Engineer: The target is an RNA-binding S4 domain protein from Hyphomicrobiales, possibly just one domain of it: MTERQRLDKWLWFARVVKTRTLAARLVTDGHVRLNSQKVTTPAKPIGAGDILTIALETKVRVLRVVAPGLRRGGYPEAKLLFEELTEDDAAVTKIPLEP

The starting binder is an antibody Fv with these heavy and light chains: VH: DVQLQESGPSLVKPSQTLSLTCSVTGDSIANEYWSWIRKFPGNRLEYMGYVHDDEDIHYNPSLKSRISITRDTSKNQYYLDLNSVTTEDTATYYCANLSRSYWGQGTLVTVSA VL: DIVLTQSPATLSVTPGNSVSLSCRASQSVSNLLHWYQQKSHESPRLLIKYASLLASGIPSRFRGRGRGTRFRLSINSVETEDFGMYFCQQDRSSLQTFGGGTKLEIK

Computed backbone of the complex, before any changes:
């Protein structure tokens, strides 16, 4: 999938935050990195394969974007938009795995 | 480190309600998905459901008439109530956060007259 | 419901040898298939997520592959701590399901 979607909208569809306003605020406050680079523009286009590092109040999430969202549905739908990784996973993904 | 611990009775009589508590330490339960899973004799695992907040709860359809999963953020605990139990509900019950791969130790609940 | 069928049910192996465990889904789960290990008196431990991604802290002798309906877990040079139950779990549908398990035991 080469389709891209606004970072703030995607965060809301993926249920990372409860509202789109909170998603935009999270981005503008500098709590999101896209492929290891801080992003402060809520409208930043993202797409499949991008790695997001998201500093939430009590935890850090690392998500690989799988697809753009179509709506804010329940968690069974939202979980299909990403893969949950760890910081170690993100580092390993950049380096080829041994056979 | 995050730890999950199940607590509750180990023996329940048929037709009664099985009630379990999961106590979470090392992190807040707010804004996370918290599940109950059980393992029957013979090693079959069954996903029972999750709770996230009051509006975001999901139950296994085979259990939905009998199951309630609730939480109390102030106590950092979440709960399982399974009504009208039979001997077929005998299992080891686990609380878990599957996205973070956190599991409790499990508690064996036997349903017997 | 998506049924996961694991085979074999029991696998006897001498430590040092390699094994492969199978998980077949009744319908496609894409790569949303995870592998767990469970030893006696322990809770499940995640080994592989998303079919092929090694979980944190898991030795590289464990490998997963597959997509769609057919998945395999391989263990190169089985060690004594590897004996126990292995479960696959799908996360594609709204109801997560587990396979029936494969018991890995010493020959």
């Amino acid at each position: 999938m080469t389709e891209r979607q606004r970072l703030d909208k995607w965060l809301w569809f993926a249920r990372v935050v409860k509202t789109r306003t909170l998603a935009a605020r999270l981005v503008t406050d500098g709590h999101v990195r896209l492929n290891s680079q801080k992003v402060t523009t809520p409208a930043k286009p993202i797409g499949a394969g991008d790695i997001l590092t998201i500093a939430l109040e009590t935890k850090v999430r690392v998500l690989r974007v799988v697809a753009p969202g179509l709506r804010r549905g329940g968690y069974p739908e939202a979980k299909l938009l990403f893969e949950e990784l760890t910081e170690d996973d993100a580092a390993v993904t950049k380096i080829p795995l041994e056979p | 480190d995050v730890q999950l611990q199940e607590s509750g009775p180990s023996l329940v009589k048929p037709s009664q309600t099985l009630s379990l508590t999961c106590s979470v330490t090392g992190d807040s339960i707010a804004n996370e998905y918290w599940s109950w899973i059980r393992k029957f004799p013979g090693n079959r695992l069954e996903y029972m459901g999750y709770v996230h907040d009051d509006e975001d709860i999901h139950y296994n359809p085979s259990l939905k008439s009998r199951i309630s999963i609730t939480r109390d953020t102030s106590k950092n605990q979440y709960y399982l109530d399974l009504n009208s139990v039979t001997t077929e509900d005998t299992a080891t019950y686990y609380c878990a956060n599957l996205s973070r791969s956190y599991w409790g130790q499990g508690t064996l609940v036997t349903v017997s007259a | 419901d998506i049924v996961l069928t694991q085979s074999p049910a029991t696998l006897s192996v001498t430590p040092g040898n390699s094994v492969s465990l199978s998980c077949r889904a009744s319908q496609s789960v894409s790569n949303l298939l995870h592998w767990y290990q469970q030893k006696s008196h322990e809770s499940p431990r995640l080994l592989i997520k998303y079919a092929s991604l090694l979980a944190s802290g898991i030795p590289s002798r464990f490998r997963g592959r597959g997509r769609g309906t057919r998945f395999r877990l391989s263990i190169n040079s089985v060690e004594t701590e590897d004996f126990g139950m292995y479960f696959c779990q799908q996360d594609r549908s709204s109801l997560q399901t587990f396979g029936g398990g494969t018991k890995l035991e010493i020959k």

Where does it sit?

Analyst: Every structure and binding outcome here is computed by a model, not measured. Numbering runs sequentially along each chain rather than following an antibody scheme. The heavy chain meets the target's basic Arg15, Lys18 and Lys59, along with Tyr75. The light chain covers the target's helical Pro76, Lys79 and Leu80, the strand carrying Glu83 and Glu84, and Asp89 beyond it.

Engineer: What does heavy Glu32Asp, in CDR-H1, do?

Analyst: It is computed to be neutral, so the start remains the running best. Glutamate lies against target Lys59 and forms a salt bridge with it. The shorter aspartate gives up the packing but keeps the bridge, suggesting that either acid can serve.

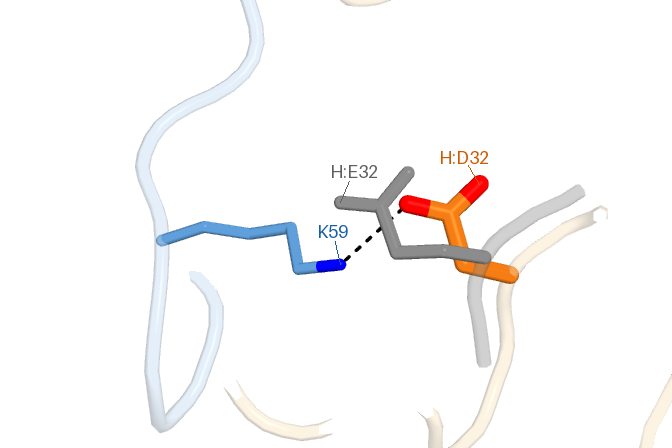
Heavy Glu32Asp beside target Lys59, with the old side chain gray, the new one orange and target residues blue. Here and below, any dashes link polar atoms that lie close in one sampled model; a bond that most other predictions lack is treated as absent in the text.

Engineer: And heavy Arg100Ile, in CDR-H3?

Analyst: That is computed to be strongly unfavorable and is dropped. The arginine sits near target Lys59, so removing its positive charge might seem helpful, yet with isoleucine the antibody has no reliable placement. A branched hydrophobe may suit this polar spot poorly, but the contacts don't explain the loss.

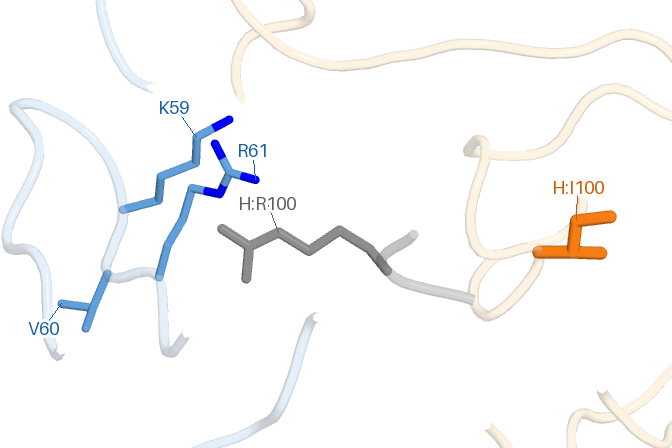
Heavy Arg100Ile laid onto the earlier pose, with target Lys59, Val60 and Arg61.

Engineer: How does light Ser94Gly, in CDR-L3, fare?

Analyst: It too is computed to be strongly unfavorable, and serine stays. Serine rests against target Pro76, while the glycine candidate finds no dependable binding position. Losing the side chain plausibly removes that contact and loosens the loop.

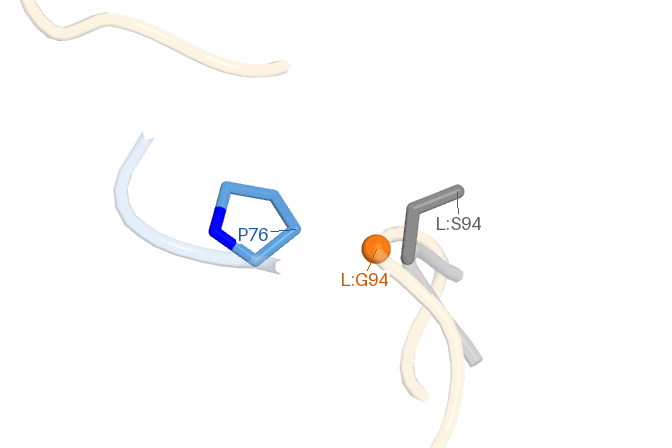
Light Ser94Gly beside target Pro76.

Engineer: What about light Ser30Arg, in CDR-L1?

Analyst: This mutation is computed to be favorable and gives a new running best. Serine has no stable target contact, whereas the longer arginine grazes target Val66 and Leu80. Meanwhile light Asp91 loses its packing and salt bridge with target Lys79, so the contacts don't readily explain the gain.

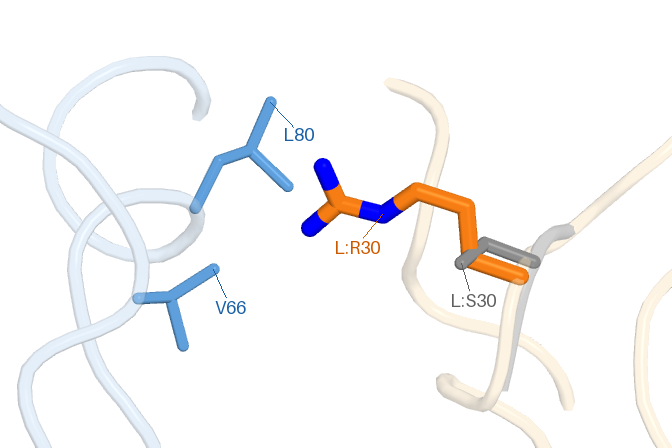
Light Ser30Arg with target Val66 and Leu80.

Engineer: Then light Asp91Gln, in CDR-L3?

Analyst: The change is computed to be strongly unfavorable and is discarded. In the running best, Asp91 has a backbone hydrogen bond to target Lys79; with glutamine, the complex cannot be modelled with confidence. Even without a salt bridge, a short acid may fit beside that lysine better than a longer, neutral amide.

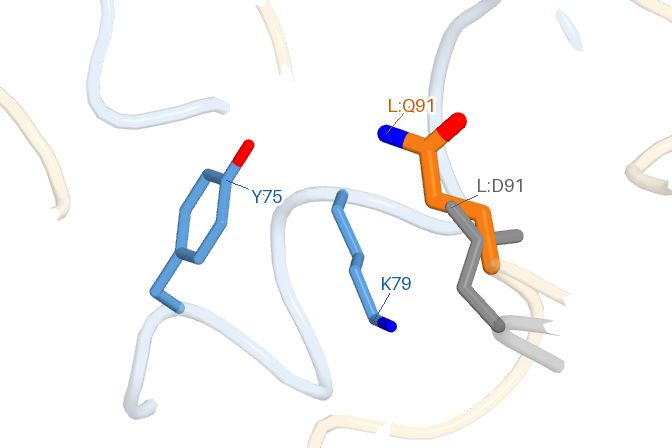
Light Asp91Gln laid onto the earlier pose, with target Tyr75 and Lys79.

Engineer: The next candidate combines heavy Tyr50Gly, Asp56Glu and Arg100Lys with light Leu32Lys. What happens?

Analyst: The set is computed to be unfavorable, so none is kept. In CDR-H2, glycine loses the tyrosine's contact with target Tyr75. Heavy Glu56 keeps the salt bridge to target Arg15, adds packing there and at Gly74 and Tyr75, and hydrogen-bonds to the Tyr75 backbone. Heavy Lys100 skims target Lys59 and Glu84, and light Lys32 trades a faint Leu80 contact for a hydrogen bond to the target's Phe82 backbone. The lost ring may outweigh these additions, but no mutation is isolated.

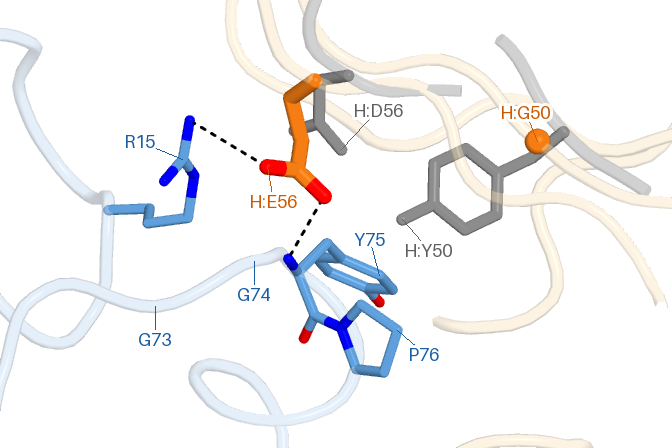
Heavy Asp56Glu and Tyr50Gly with target Arg15, Gly73, Gly74, Tyr75 and Pro76.

Engineer: And light Leu32Phe alone, in CDR-L1?

Analyst: It is computed to be favorable and joins light Arg30 in the running best. Leucine only brushes target Leu80, while phenylalanine sits firmly against it, so the broad ring probably covers that hydrophobic side chain better. Elsewhere, light Asp91 regains its packing with target Lys79, and heavy Asn31 its backbone hydrogen bond to target Lys59.

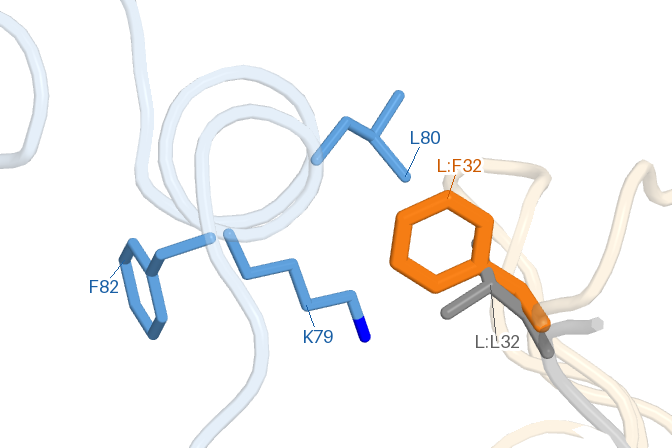
Light Leu32Phe with target Lys79, Leu80 and Phe82.

Engineer: What comes of light Tyr50Asn, in CDR-L2?

Analyst: That one is computed to be strongly unfavorable, and tyrosine stays. It lies along target Glu83 and hydrogen-bonds to the Glu84 backbone, whereas the asparagine candidate has no trustworthy placement. Asparagine can form hydrogen bonds, but probably lacks the reach and surface to do both jobs.

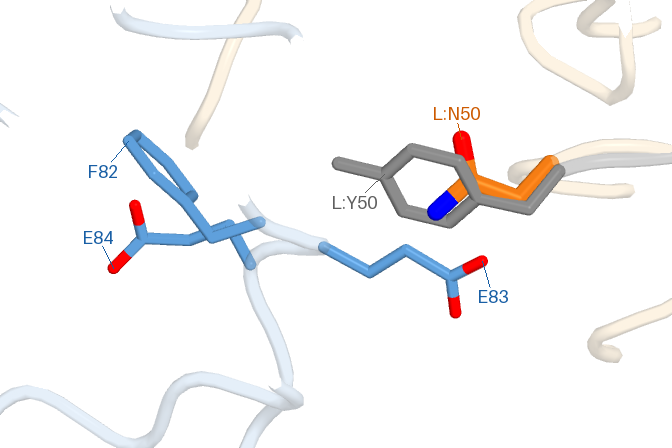
Light Tyr50Asn laid onto the earlier pose, with target Phe82, Glu83 and Glu84.

Engineer: How about heavy Tyr33Arg, in CDR-H1?

Analyst: It is computed to be unfavorable and is set aside. In the running best, this tyrosine contacts target Tyr75 and hydrogen-bonds to target Arg15. Arginine keeps the Tyr75 contact but replaces the bond with a likely repulsion from Arg15. A new hydrogen bond between light Ser56 and target Asp88 apparently doesn't compensate.

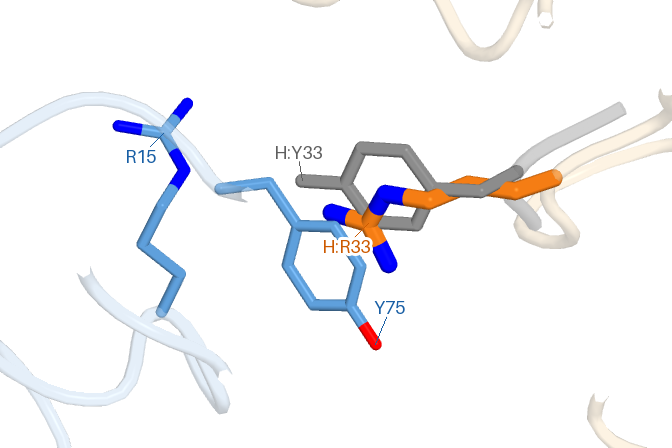
Heavy Tyr33Arg with target Arg15 and Tyr75.

Engineer: What if heavy Glu32Thr, Tyr33Gln and Arg100Lys come with light Leu53His?

Analyst: Together they are computed to be strongly unfavorable, and the running best stands. No reliable complex emerges. The mutations remove the acid paired with target Lys59, the tyrosine meeting Arg15 and Tyr75, the arginine near Lys59 and Arg61, and a CDR-L2 leucine grazing Leu85 and Asp89. Any of these could contribute.

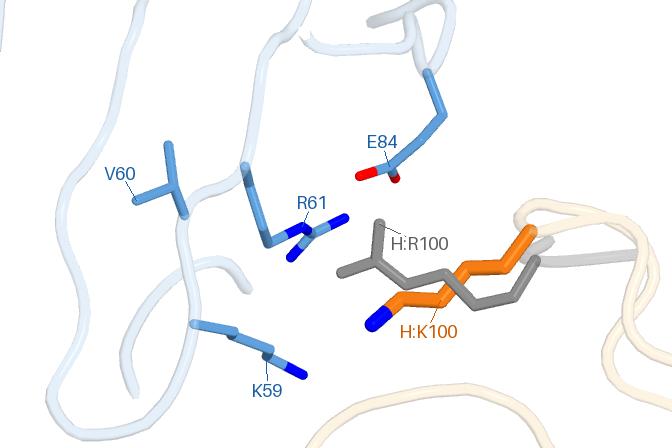
Heavy Arg100Lys with target Lys59, Val60, Arg61 and Glu84.

Engineer: And heavy Asp27Tyr, Ala30Thr and Glu32Asp with light Gln96Tyr?

Analyst: This candidate is computed to be favorable, and all four mutations enter the running best. In CDR-H1, positions 27 and 30 previously had no stable contact; now Tyr27 brushes target Lys59, and Thr30 brushes Thr58 and Lys59. Heavy Asp32 keeps the salt bridge, and heavy Ser99 settles against target Glu84. In CDR-L3, Tyr96 lies against target Lys79, which glutamine hardly reached. Rings can cover a lysine's hydrocarbon stem, which may help, but the credit belongs to the group.

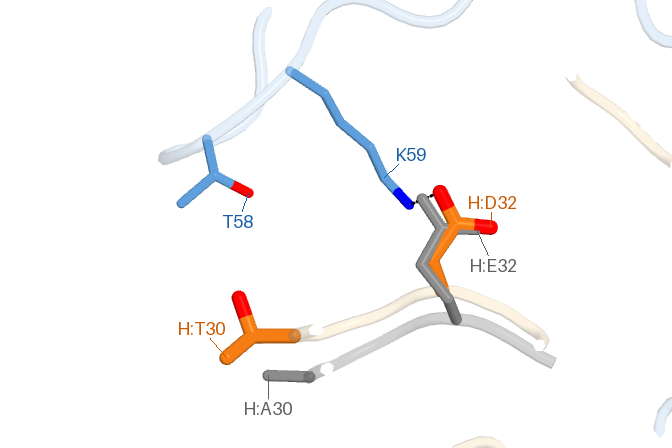
Heavy Glu32Asp and Ala30Thr with target Thr58 and Lys59.

Engineer: Next is heavy Tyr33Phe with light Arg30Lys, Ser56Asn and Asp91Tyr. How does it compare?

Analyst: It is computed to be strongly unfavorable and goes no further. The binding position becomes uncertain. The replaced residues met target Tyr75, Val66 and Leu80, Asp88, and Lys79, respectively. Losing light Asp91 is a plausible cause, given the result with glutamine there, though the other mutations may matter too.

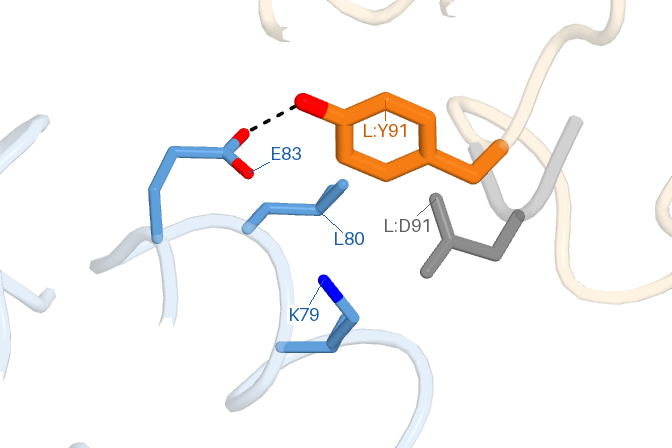
Light Asp91Tyr with target Lys79, Leu80 and Glu83.

Engineer: What does the reversion light Phe32Leu do?

Analyst: Going back is computed to be unfavorable, so phenylalanine stays. Firm contact with target Leu80 fades to a slight touch, supporting the idea that the ring's coverage matters in this background too.

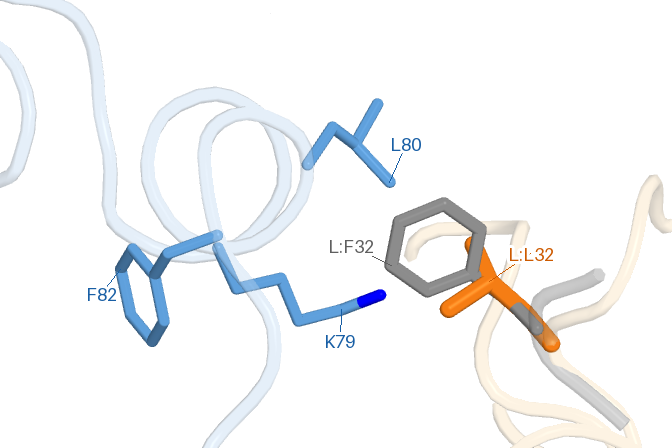
Light Phe32Leu with target Lys79, Leu80 and Phe82.

Engineer: And light Arg92Lys, in CDR-L3?

Analyst: The swap is computed to be neutral, and the running best keeps arginine. Both residues rest against target Leu80, presumably through their long hydrocarbon stems.

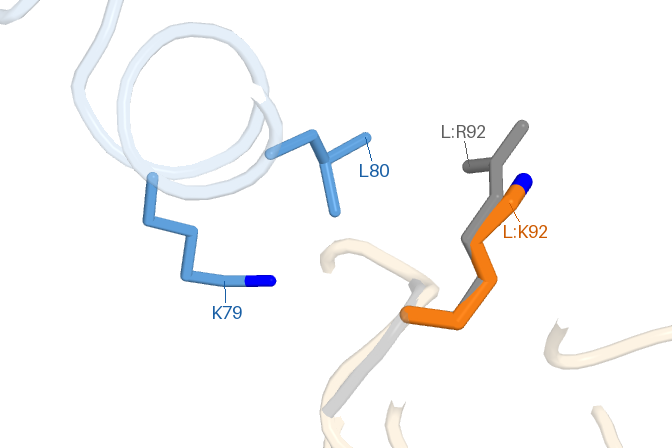
Light Arg92Lys with target Lys79 and Leu80.

Engineer: What about light Arg30Lys, Leu53His, Ser56Ala and Ser93Asn together?

Analyst: They are computed to be strongly unfavorable, and none carries forward. Lys30 loses the arginine's faint contacts with target Val66 and Leu80. His53 grazes target Arg64 and Glu83 instead of Leu85, Asp89 and Thr93. Ala56 touches target Asp88 but lacks serine's hydrogen bond, while Asn93 skims target Lys79 much as serine does. Small losses may add up, though they don't clearly explain so large a drop.

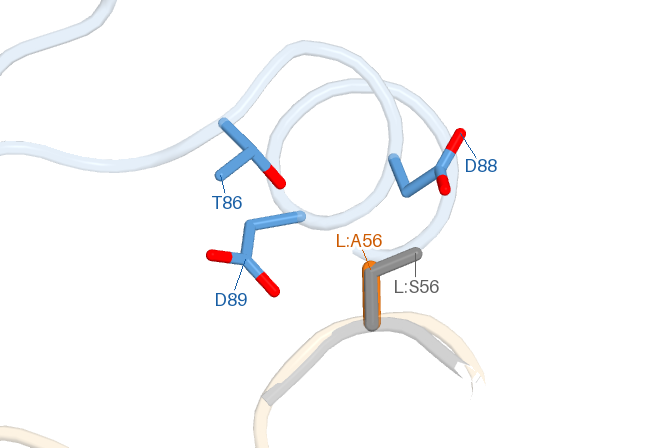
Light Ser56Ala with target Thr86, Asp88 and Asp89.

Engineer: And heavy Tyr33Lys with light Phe32Leu, Tyr50His and Leu54Arg?

Analyst: This combination is computed to be strongly unfavorable and is dropped. It yields no dependable placement. It replaces the rings meeting target Tyr75, Leu80 and the Glu83–Glu84 stretch, plus a leucine brushing Asp89. Each of those aromatic positions also suffers when mutated alone, though their shares here are unknown.

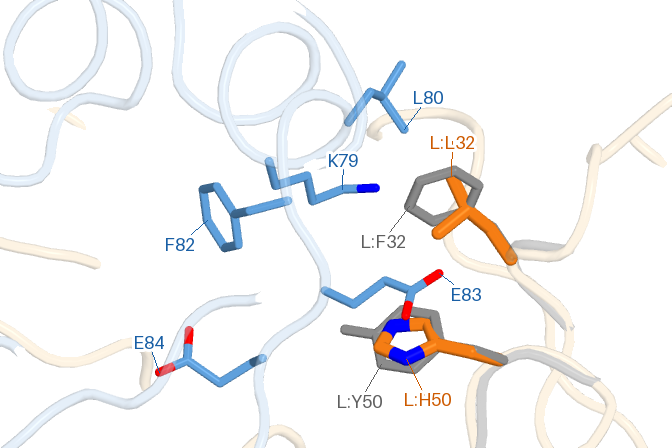
Light Tyr50His and Phe32Leu laid onto the earlier pose, with target Lys79, Leu80, Phe82, Glu83 and Glu84.

Engineer: Which design is best overall?

Analyst: The one carrying heavy Asp27Tyr, Ala30Thr and Glu32Asp with light Ser30Arg, Leu32Phe and Gln96Tyr. It is computed to be far more favorable than the start, with a confidently modelled interface.

Its sequences are: VH: DVQLQESGPSLVKPSQTLSLTCSVTGYSITNDYWSWIRKFPGNRLEYMGYVHDDEDIHYNPSLKSRISITRDTSKNQYYLDLNSVTTEDTATYYCANLSRSYWGQGTLVTVSA VL: DIVLTQSPATLSVTPGNSVSLSCRASQSVRNFLHWYQQKSHESPRLLIKYASLLASGIPSRFRGRGRGTRFRLSINSVETEDFGMYFCQQDRSSLYTFGGGTKLEIK

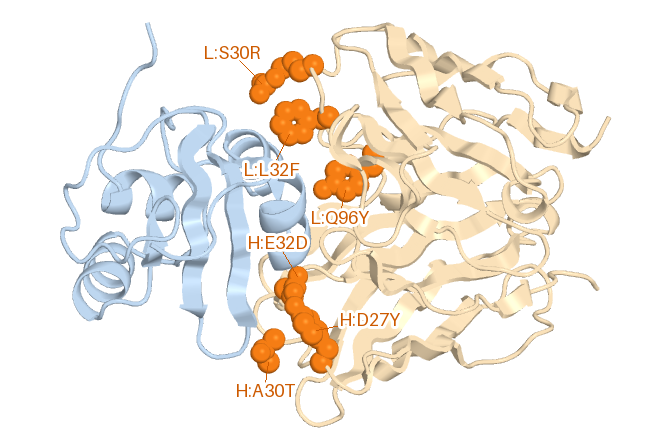
The final complex, with the target pale blue, the binder pale orange and side chains that differ from the start as orange spheres.

Engineer: So what does this target want from a binder?

Analyst: The predictions favor aromatic rings at light 32 against target Leu80, at light 50 along Glu83 and Glu84, and at heavy 33 against Tyr75. Tyrosines at heavy 50 and light 96 contact target Tyr75 and Lys79, though their support comes only from combined mutations. Acids at heavy 32 and 56 pair with target Lys59 and Arg15, and light framework Lys49 pairs with Asp89.

They also favor keeping light Asp91 beside target Lys79, light Ser94 against Pro76, light Arg30 at the rim, and heavy Arg100, which in the final model hydrogen-bonds to the target's Val60 backbone. Heavy 32 accepts aspartate or glutamate, and light 92 arginine or lysine. The predictions argue against shrinking the contacting rings, putting positive charge beside target Arg15, placing glycine at light 94, or swapping heavy Arg100 for isoleucine just because its charge looks misplaced.